# A nanobody against a helical face of glutathione transferase

The surface covered by the binder was formed mainly by two helical stretches of a glutathione transferase from the Asteraceae, along with a short tail. It offered a patch of aromatic side chains bordered by charged ones. All structures and outcomes described here came from model predictions rather than experiments.

Target sequence: MPNDAYEKAQARFWVKFIAEKCHRAIFKVISSHGEEQAVAEAHEQLQFLENELNVRGNKFFGGDNIGLVDICAGYTVFWAGAAEEAIGTEVVVTKDKFPKIREWCDNCINCQVVKDGLPPRESLVAYYKGWFGKP

Starting nanobody: QVQLVESGGGLVQAGDSLRLSCAASGRIDSDLYLGWFRQAPGKERERVASIVWSGPNTDYADSVKGRFTISRDNAKRTLYLQMNTLKPEDTAVYYCAAFLWYDGSYWGQGTQVTVSS

Predicted structure:
């Protein structure tokens, strides 16, 4: 089996895992205003991603060059940080908890292809505050 | 790709009750977050009430707590807002809205509620 086929399958798996497990769990933290069990679930799912990034040891998910996983999910910390600010919690994307995820996301959002898809942070905070902030 | 259509608005007197309905179609999944928003003339749109499609969690603006109830019927794909003890300050266009964390926001066209004194 060619390495390209294996790596493409891995990329599709991790895009799906990050969306369906990590981002979904983070959304449940946001929509519950930091409920303890939701935070624990989000930390558990993020730990799988943290471990995988540690094992790979690359600047980007698949190597030295930006790829599918980076484009689809490299905004995770930017998004989660804005949403947490909007609801007044800082329990998921703390500086000490997931250093590899944070480093990886920093690398990704400094790439133009990812940066071009990001709204202004303040606008994103206001958007999530409208939906999930205390009225 | 969620479509929302409100109904049930109208002119009522203070103290009356009114029930708004919102028919949802398109992609509906367990993570759908739903809400009623309102916008009075000259004011910003504000969230009135919200509910998760697949769970019991609800939230209400302080101004409507105890008077308004949000609910849903998943089989009918319909969101409701029961508005009791209506006041003139409840006069607004009411919008049904949906949020999917992976897709963004969807809005209905709005329905007018007018409460006369």
């Amino acid at each position: 089996m060619p390495n390209d086929a294996y790596e493409k399958a891995q990329a599709r798996f991790w895009v799906k895992f990050i969306a369906e497990k990590c981002h979904r769990a983070i959304f449940k933290v946001i929509s519950s205003h930091g409920e303890e069990q939701a935070v624990a679930e989000a930390h558990e799912q993020l730990q799988f991603l943290e471990n995988e990034l540690n094992v790979r040891g690359n600047k980007f998910f698949g190597g030295d060059n930006i790829g599918l996983v980076d484009i689809c999910a490299g905004y995770t910390v930017f998004w989660a940080g804005a949403a947490e600010e909007a609801i007044g919690t800082e329990v998921v994307v703390t500086k000490d908890k997931f250093p590899k995820i944070r480093e990886w996301c920093d690398n990704c959002i400094n790439c133009q292809v990812v940066k071009d898809g990001l709204p202004p942070r303040e606008s994103l905070v206001a958007y999530y505050k409208g939906w999930f902030g205390k009225p | 790709q969620v479509q929302l259509v409100e109904s049930g608005g109208g002119l009522v007197q203070a103290g009356d009750s009114l029930r708004l309905s919102c028919a949802a179609s398109g992609r509906i999944d367990s993570d759908l977050y739903l809400g009623w928003f309102r916008q009075a003339p000259g004011k910003e749109r504000e969230r009135v009430a919200s509910i998760v499609w697949s769970g019991p969690n609800t939230d209400y603006a302080d101004s409507v707590k105890g008077r308004f109830t949000i609910s849903r019927d998943n089989a009918k794909r319909t969101l409701y807002l029961q508005m009791n003890t209506l006041k003139p300050e409840d006069t607004a266009v009411y919008y049904c809205a949906a949020f999917l964390w992976y897709d963004g926001s969807y809005w209905g066209q709005g329905t007018q509620v007018t409460v006369s004194s």

Numbering runs sequentially along each chain and follows no antibody scheme. Each mutant was compared with the template, meaning the best design up to that point. Swaps were always in the binder, whose three variable loops are called CDR1, CDR2 and CDR3.

## Around the aromatic patch

The first mutant changed CDR3: phenylalanine 99 to tryptophan, glycine 104 to leucine and serine 105 to arginine. The predicted outcome for binding was a large decline. In the template, Phe99 lay against the target's Phe27, Tyr127, Tyr128, Trp131 and Phe132, while Ser105 hydrogen-bonded to Tyr127 and Trp131 and Gly104 grazed Tyr127. The mutant had no reliable placement, perhaps because three larger side chains crowded the patch.

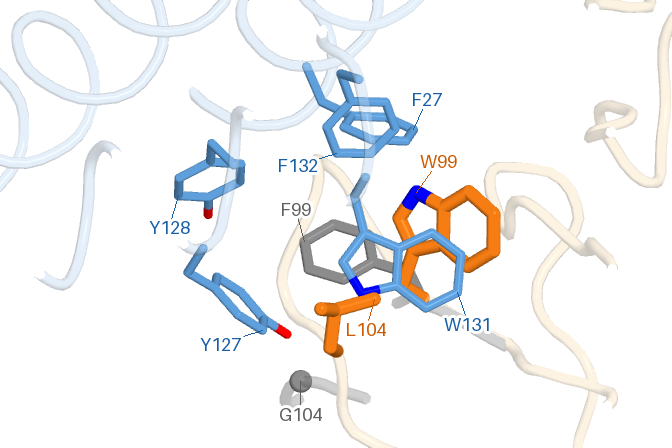
Phenylalanine 99 to tryptophan and glycine 104 to leucine, overlaid on the template's pose near the target's Phe27, Tyr127 and Trp131, with old side chains gray, new ones orange and target residues blue. Dashes in these pictures mark polar contacts in a single prediction; only those that persist from model to model count as bonds in the text.

With leucine 34 changed to lysine in CDR1, predicted binding appeared greatly diminished. Leu34 had only brushed the target's Trp131, so contacts did not explain why the mutant found no convincing pose. This position usually faces a nanobody's core, where a charge would be costly.

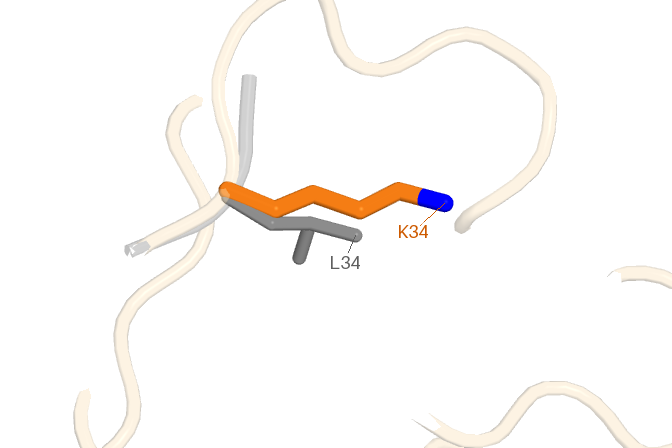
Leucine 34 to lysine, overlaid on the template's pose, with no target residue near enough to draw.

For tyrosine 33 to glutamine, glycine 35 to phenylalanine and glycine 104 to isoleucine together, the computed effect on binding was strongly unfavorable. Tyr33 had rested on the target's Trp131 and Phe132, and both glycines sat at the patch's edge. No dependable pose remained, possibly through lost hydrophobic contact or added bulk.

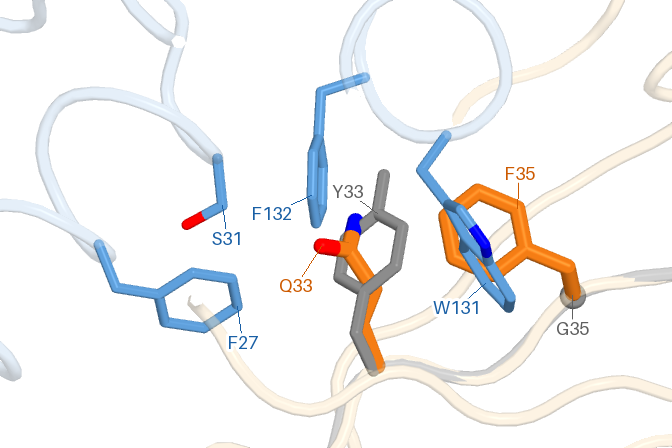
Tyrosine 33 to glutamine and glycine 35 to phenylalanine, overlaid on the template's pose beside the target's Phe27, Trp131 and Phe132.

Changing alanine 98 to phenylalanine in CDR3 sharply decreased predicted affinity. Ala98 had scarcely reached the target's Trp131, and the mutant could not be placed with confidence. The ring may have disturbed the base of the loop.

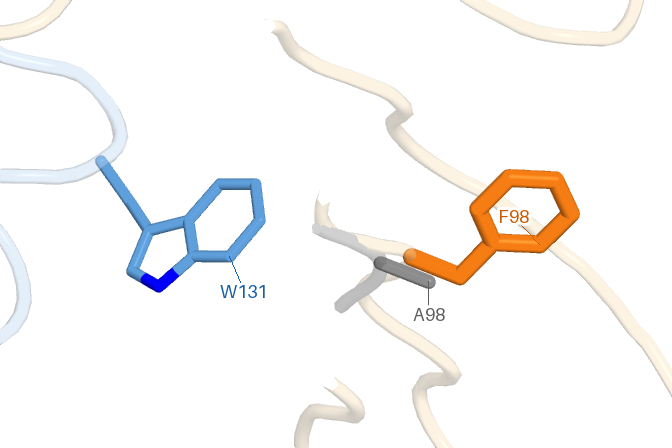
Alanine 98 to phenylalanine, overlaid on the template's pose near the target's Trp131.

The next mutant carried one swap, tyrosine 33 to valine. The predicted outcome was an improvement. Val33 kept the contacts with the target's Trp131 and Phe132 and added Phe27, suggesting that a compact hydrophobic group fitted more snugly among these rings. This mutant became the template.

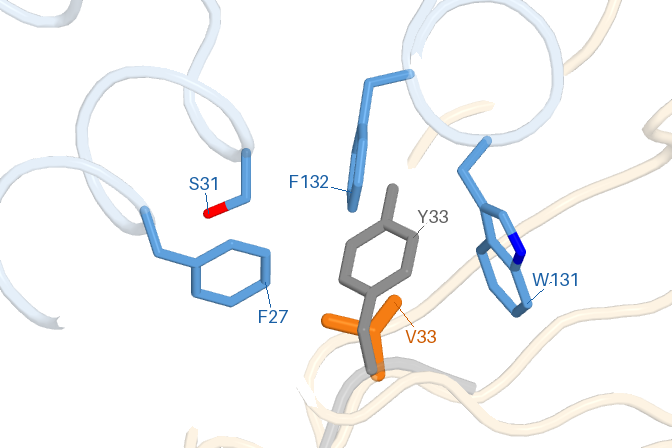
Tyrosine 33 to valine, with the target's Phe27, Ser31, Trp131 and Phe132.

With leucine 34 to tyrosine, alanine 98 to phenylalanine and phenylalanine 99 to valine, modelled binding appeared much weaker. Positions 34 and 98 still only skimmed the target's Trp131. Val99 held Phe27 and Trp131 but lost Tyr127, Tyr128 and Phe132, and the binder's Ser105 lost its hydrogen bond to Trp131. Valine may have underfilled the patch, although the swap at 98 had already fared badly alone.

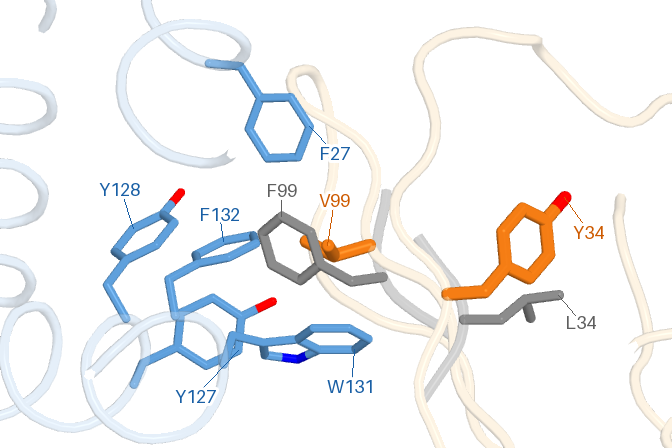
Phenylalanine 99 to valine and leucine 34 to tyrosine, with the target's Phe27, Tyr127, Tyr128, Trp131 and Phe132.

## The polar rim and the neighboring rings

For leucine 34 to proline, aspartate 59 to asparagine and tryptophan 101 to histidine, the predicted effect was highly unfavorable. Asp59 in CDR2 had formed a salt bridge with the target's Lys134, and Trp101 in CDR3 had covered His23, Arg24 and Phe27. The mutant lacked a trustworthy pose. A smaller ring at 101 or a proline distorting the strand at 34 could have been responsible.

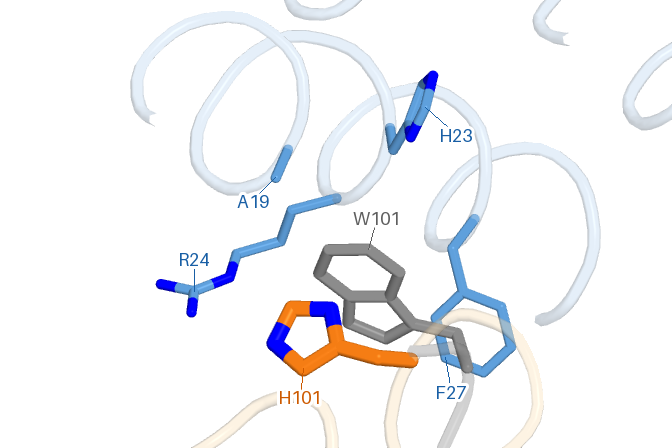
Tryptophan 101 to histidine, with the target's Ala19, His23, Arg24 and Phe27.

Introducing asparagine 57 to lysine in CDR2 and leucine 100 to aspartate in CDR3 increased predicted affinity. Neither original residue had touched the target consistently. Lys57 reached the backbone of the target's Ser32 with a hydrogen bond, while Asp100 made no lasting contact.

Elsewhere, the binder's Asp29 gained a salt bridge to Arg24, Asp31 shifted its packing from Arg24 to Lys28, and Trp101 reached Glu20, though Ser105 lost its bond to Trp131. Better pairing along the rim may have helped, but neither swap could be credited alone. Both were carried into the new template.

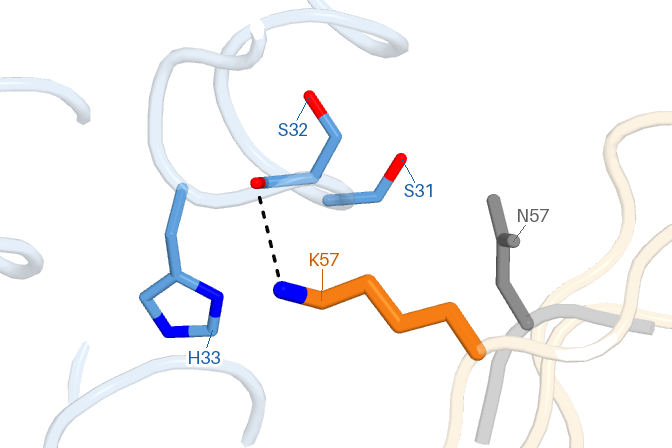
Asparagine 57 to lysine, with the target's Ser31, Ser32 and His33.

Three changes followed: valine 33 to tyrosine, lysine 57 to serine and phenylalanine 99 to aspartate. The predicted outcome was a steep decline, without a credible pose. Tyr33 had been tolerated in the starting design, so likelier causes were a carboxylate among the target's aromatic rings or the loss of Lys57's reach to Ser32.

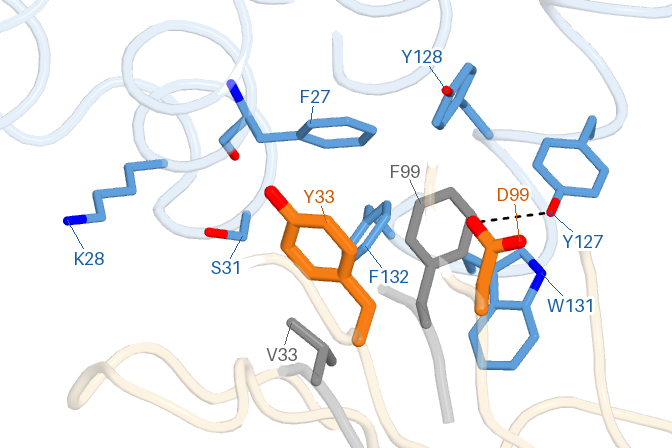
Valine 33 to tyrosine and phenylalanine 99 to aspartate, with the target's Phe27, Tyr127, Trp131 and Phe132.

In the presence of valine 33 to lysine, aspartate 59 to arginine and glycine 104 to valine, computed binding appeared far poorer. Asp59 and Gly104 had been marginal contacts in this template, whereas Val33 sat against the target's Phe27, Trp131 and Phe132. A charge there might explain why no firm placement emerged.

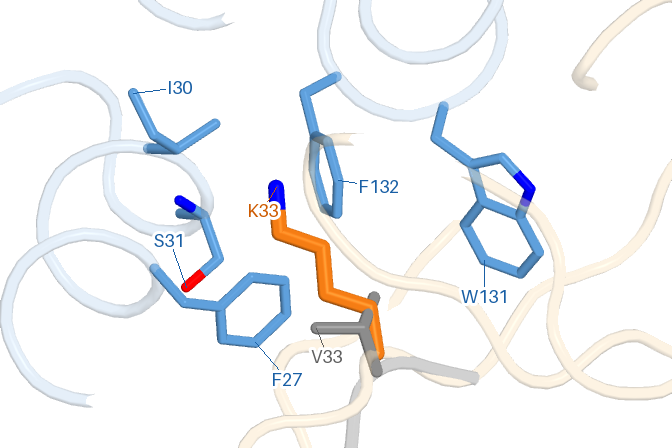
Valine 33 to lysine, overlaid on the template's pose near the target's Phe27, Ile30, Trp131 and Phe132.

For glycine 35 to histidine, lysine 57 to glutamate and phenylalanine 99 to serine, the modelled effect was again strongly unfavorable, with no reliable pose. Serine could hardly replace Phe99's hydrophobic surface, glutamate could not donate Lys57's hydrogen bond, and histidine added bulk beside the target's Trp131. Any of these could have contributed.

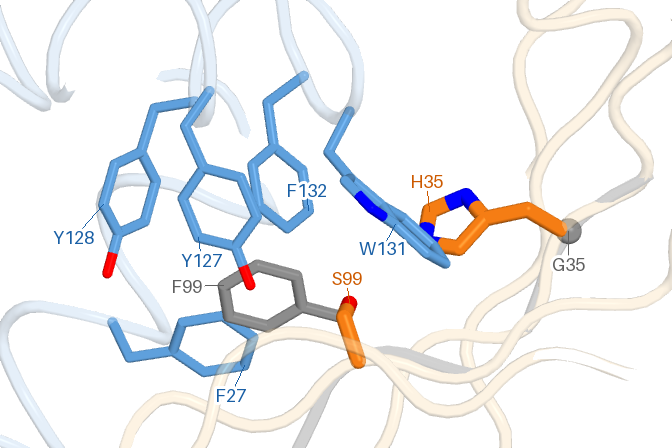
Phenylalanine 99 to serine and glycine 35 to histidine, overlaid on the template's pose near the target's Phe27, Tyr127, Trp131 and Phe132.

Introducing aspartate 31 to tryptophan, lysine 57 to glutamine and tryptophan 101 to arginine greatly lowered predicted affinity. Asp31 in CDR1 had paired with the target's Arg24, and Trp101 had spanned Ala19, Glu20, Arg24 and Phe27. Removing an acid and adding a base near Arg24 plausibly contributed to the lack of a confident placement.

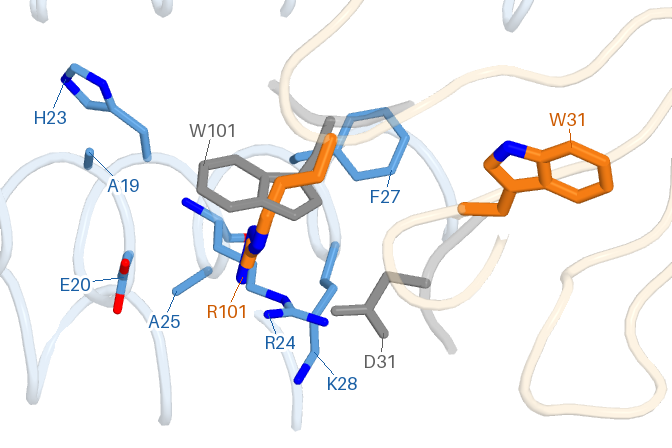
Tryptophan 101 to arginine and aspartate 31 to tryptophan, overlaid on the template's pose beside the target's Glu20, Arg24, Phe27 and Lys28.

## CDR3 and the edges of the interface

Two changes were made: aspartate 31 to tyrosine and phenylalanine 99 to isoleucine. The predicted outcome was a decline. Tyr31 lay against the target's Arg24 and Lys28 but could not form the salt bridge. Ile99 kept Phe99's partners except Tyr128, and the binder's Ser105 traded packing on Trp131 for a hydrogen bond.

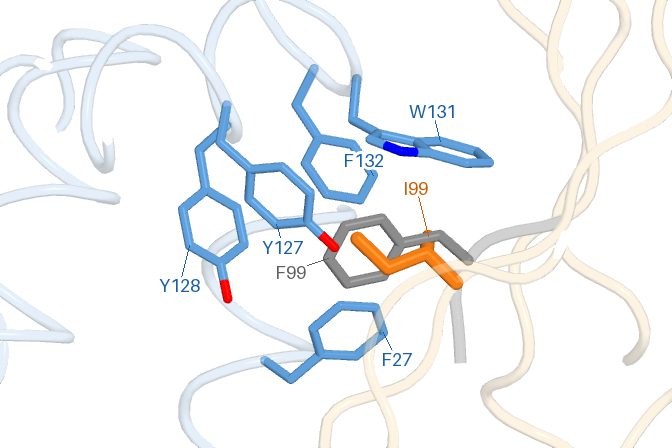
Phenylalanine 99 to isoleucine, with the target's Phe27, Tyr127, Tyr128, Trp131 and Phe132.

With phenylalanine 99 to isoleucine, aspartate 103 to serine and glycine 104 to asparagine, predicted binding appeared enhanced. Ile99 again let go of the target's Tyr128, but Ser103 now packed against that ring and hydrogen-bonded to both Tyr127 and Tyr128, where Asp103 had made no stable contact. Asn104 only grazed Tyr127, and Ser105 regained its bond to Trp131.

Ser103 may therefore have made up for the smaller residue at 99. The result also cast suspicion on the lost salt bridge in the preceding mutant. All three swaps entered the template.

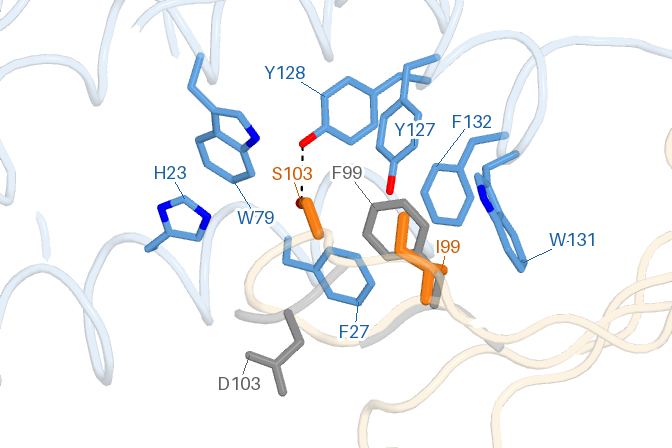
Phenylalanine 99 to isoleucine and aspartate 103 to serine, with the target's Phe27, Tyr127, Tyr128 and Trp131.

For serine 30 to alanine, glycine 35 to proline and aspartate 100 to glutamate, the computed effect was severely unfavorable. Positions 30 and 100 had little target contact before or after. The binder's Pro35, Ser105 and Trp107 gained packing on the target's Trp131, and Asp31 gained a salt bridge to Lys28. However, Val33 lost Trp131, Ser103 stopped packing on Tyr128, and Ser105 lost its backbone bond to Tyr127. Proline may have displaced contacts more valuable than those it created.

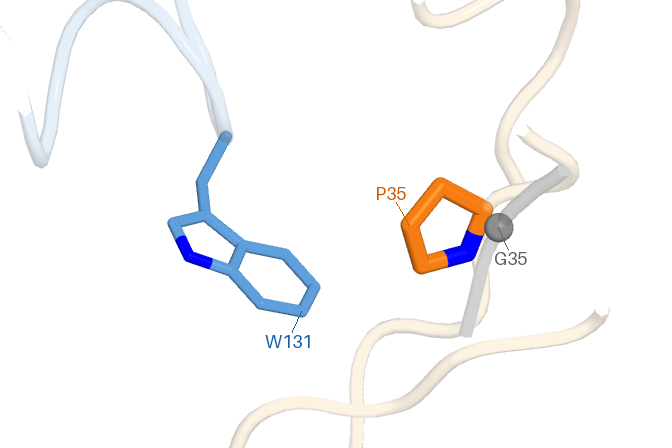
Glycine 35 to proline, with the target's Trp131.

Changing aspartate 59 to asparagine, this time alone, left predicted affinity essentially unchanged. A faint contact with the target's Pro135 gave way to an equally faint one with His33, so the charge seemed dispensable here. The template was retained.

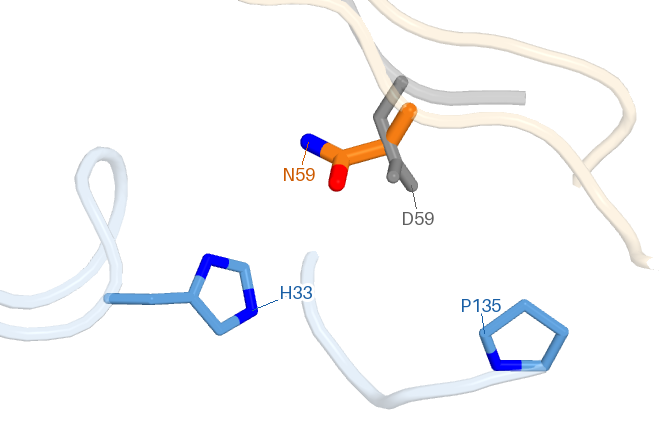
Aspartate 59 to asparagine, with the target's His33 and Pro135.

## What the target wanted from a binder

The best design carried Val33, Lys57, Ile99, Asp100, Ser103 and Asn104. Its predicted binding was far better than the starting design's, and its interface was modelled with confidence.

Final nanobody: QVQLVESGGGLVQAGDSLRLSCAASGRIDSDLVLGWFRQAPGKERERVASIVWSGPKTDYADSVKGRFTISRDNAKRTLYLQMNTLKPEDTAVYYCAAIDWYSNSYWGQGTQVTVSS

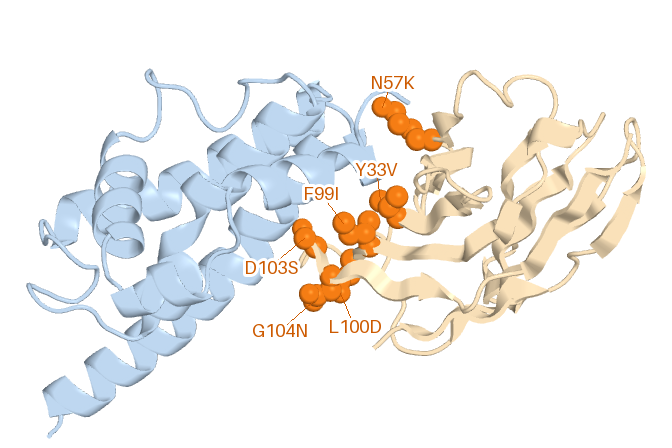
The final complex, with the target pale blue, the binder pale orange and side chains that differ from the start as orange spheres.

The predictions favored hydrophobic cover for the target's Phe27, Tyr127, Trp131 and Phe132, supplied by a compact valine at binder position 33 and isoleucine or phenylalanine at 99. The binder's Phe37, Ala97 and Arg47 also enclosed Trp131, with Arg47 hydrogen-bonding to the backbone of Gly130, Trp131 and Gly133, although these three binder positions were never varied.

Around that center, the predictions favored acids at binder positions 29 and 31 facing Arg24, tryptophan at 101 across the adjoining helix, and serines at 103 and 105 hydrogen-bonding to Tyr127, Tyr128 and Trp131. Lys57 arrived with a predicted gain, but its bond to Ser32 was not among the final design's main contacts.

Lysine at 34 and phenylalanine at 98 were the clearest things to avoid, since each was predicted to be damaging alone. Polar or charged residues at 33 or 99, replacements for Gly35 or Trp101, and bulky hydrophobic residues at 104 also accompanied large predicted losses, though only in combination with other swaps.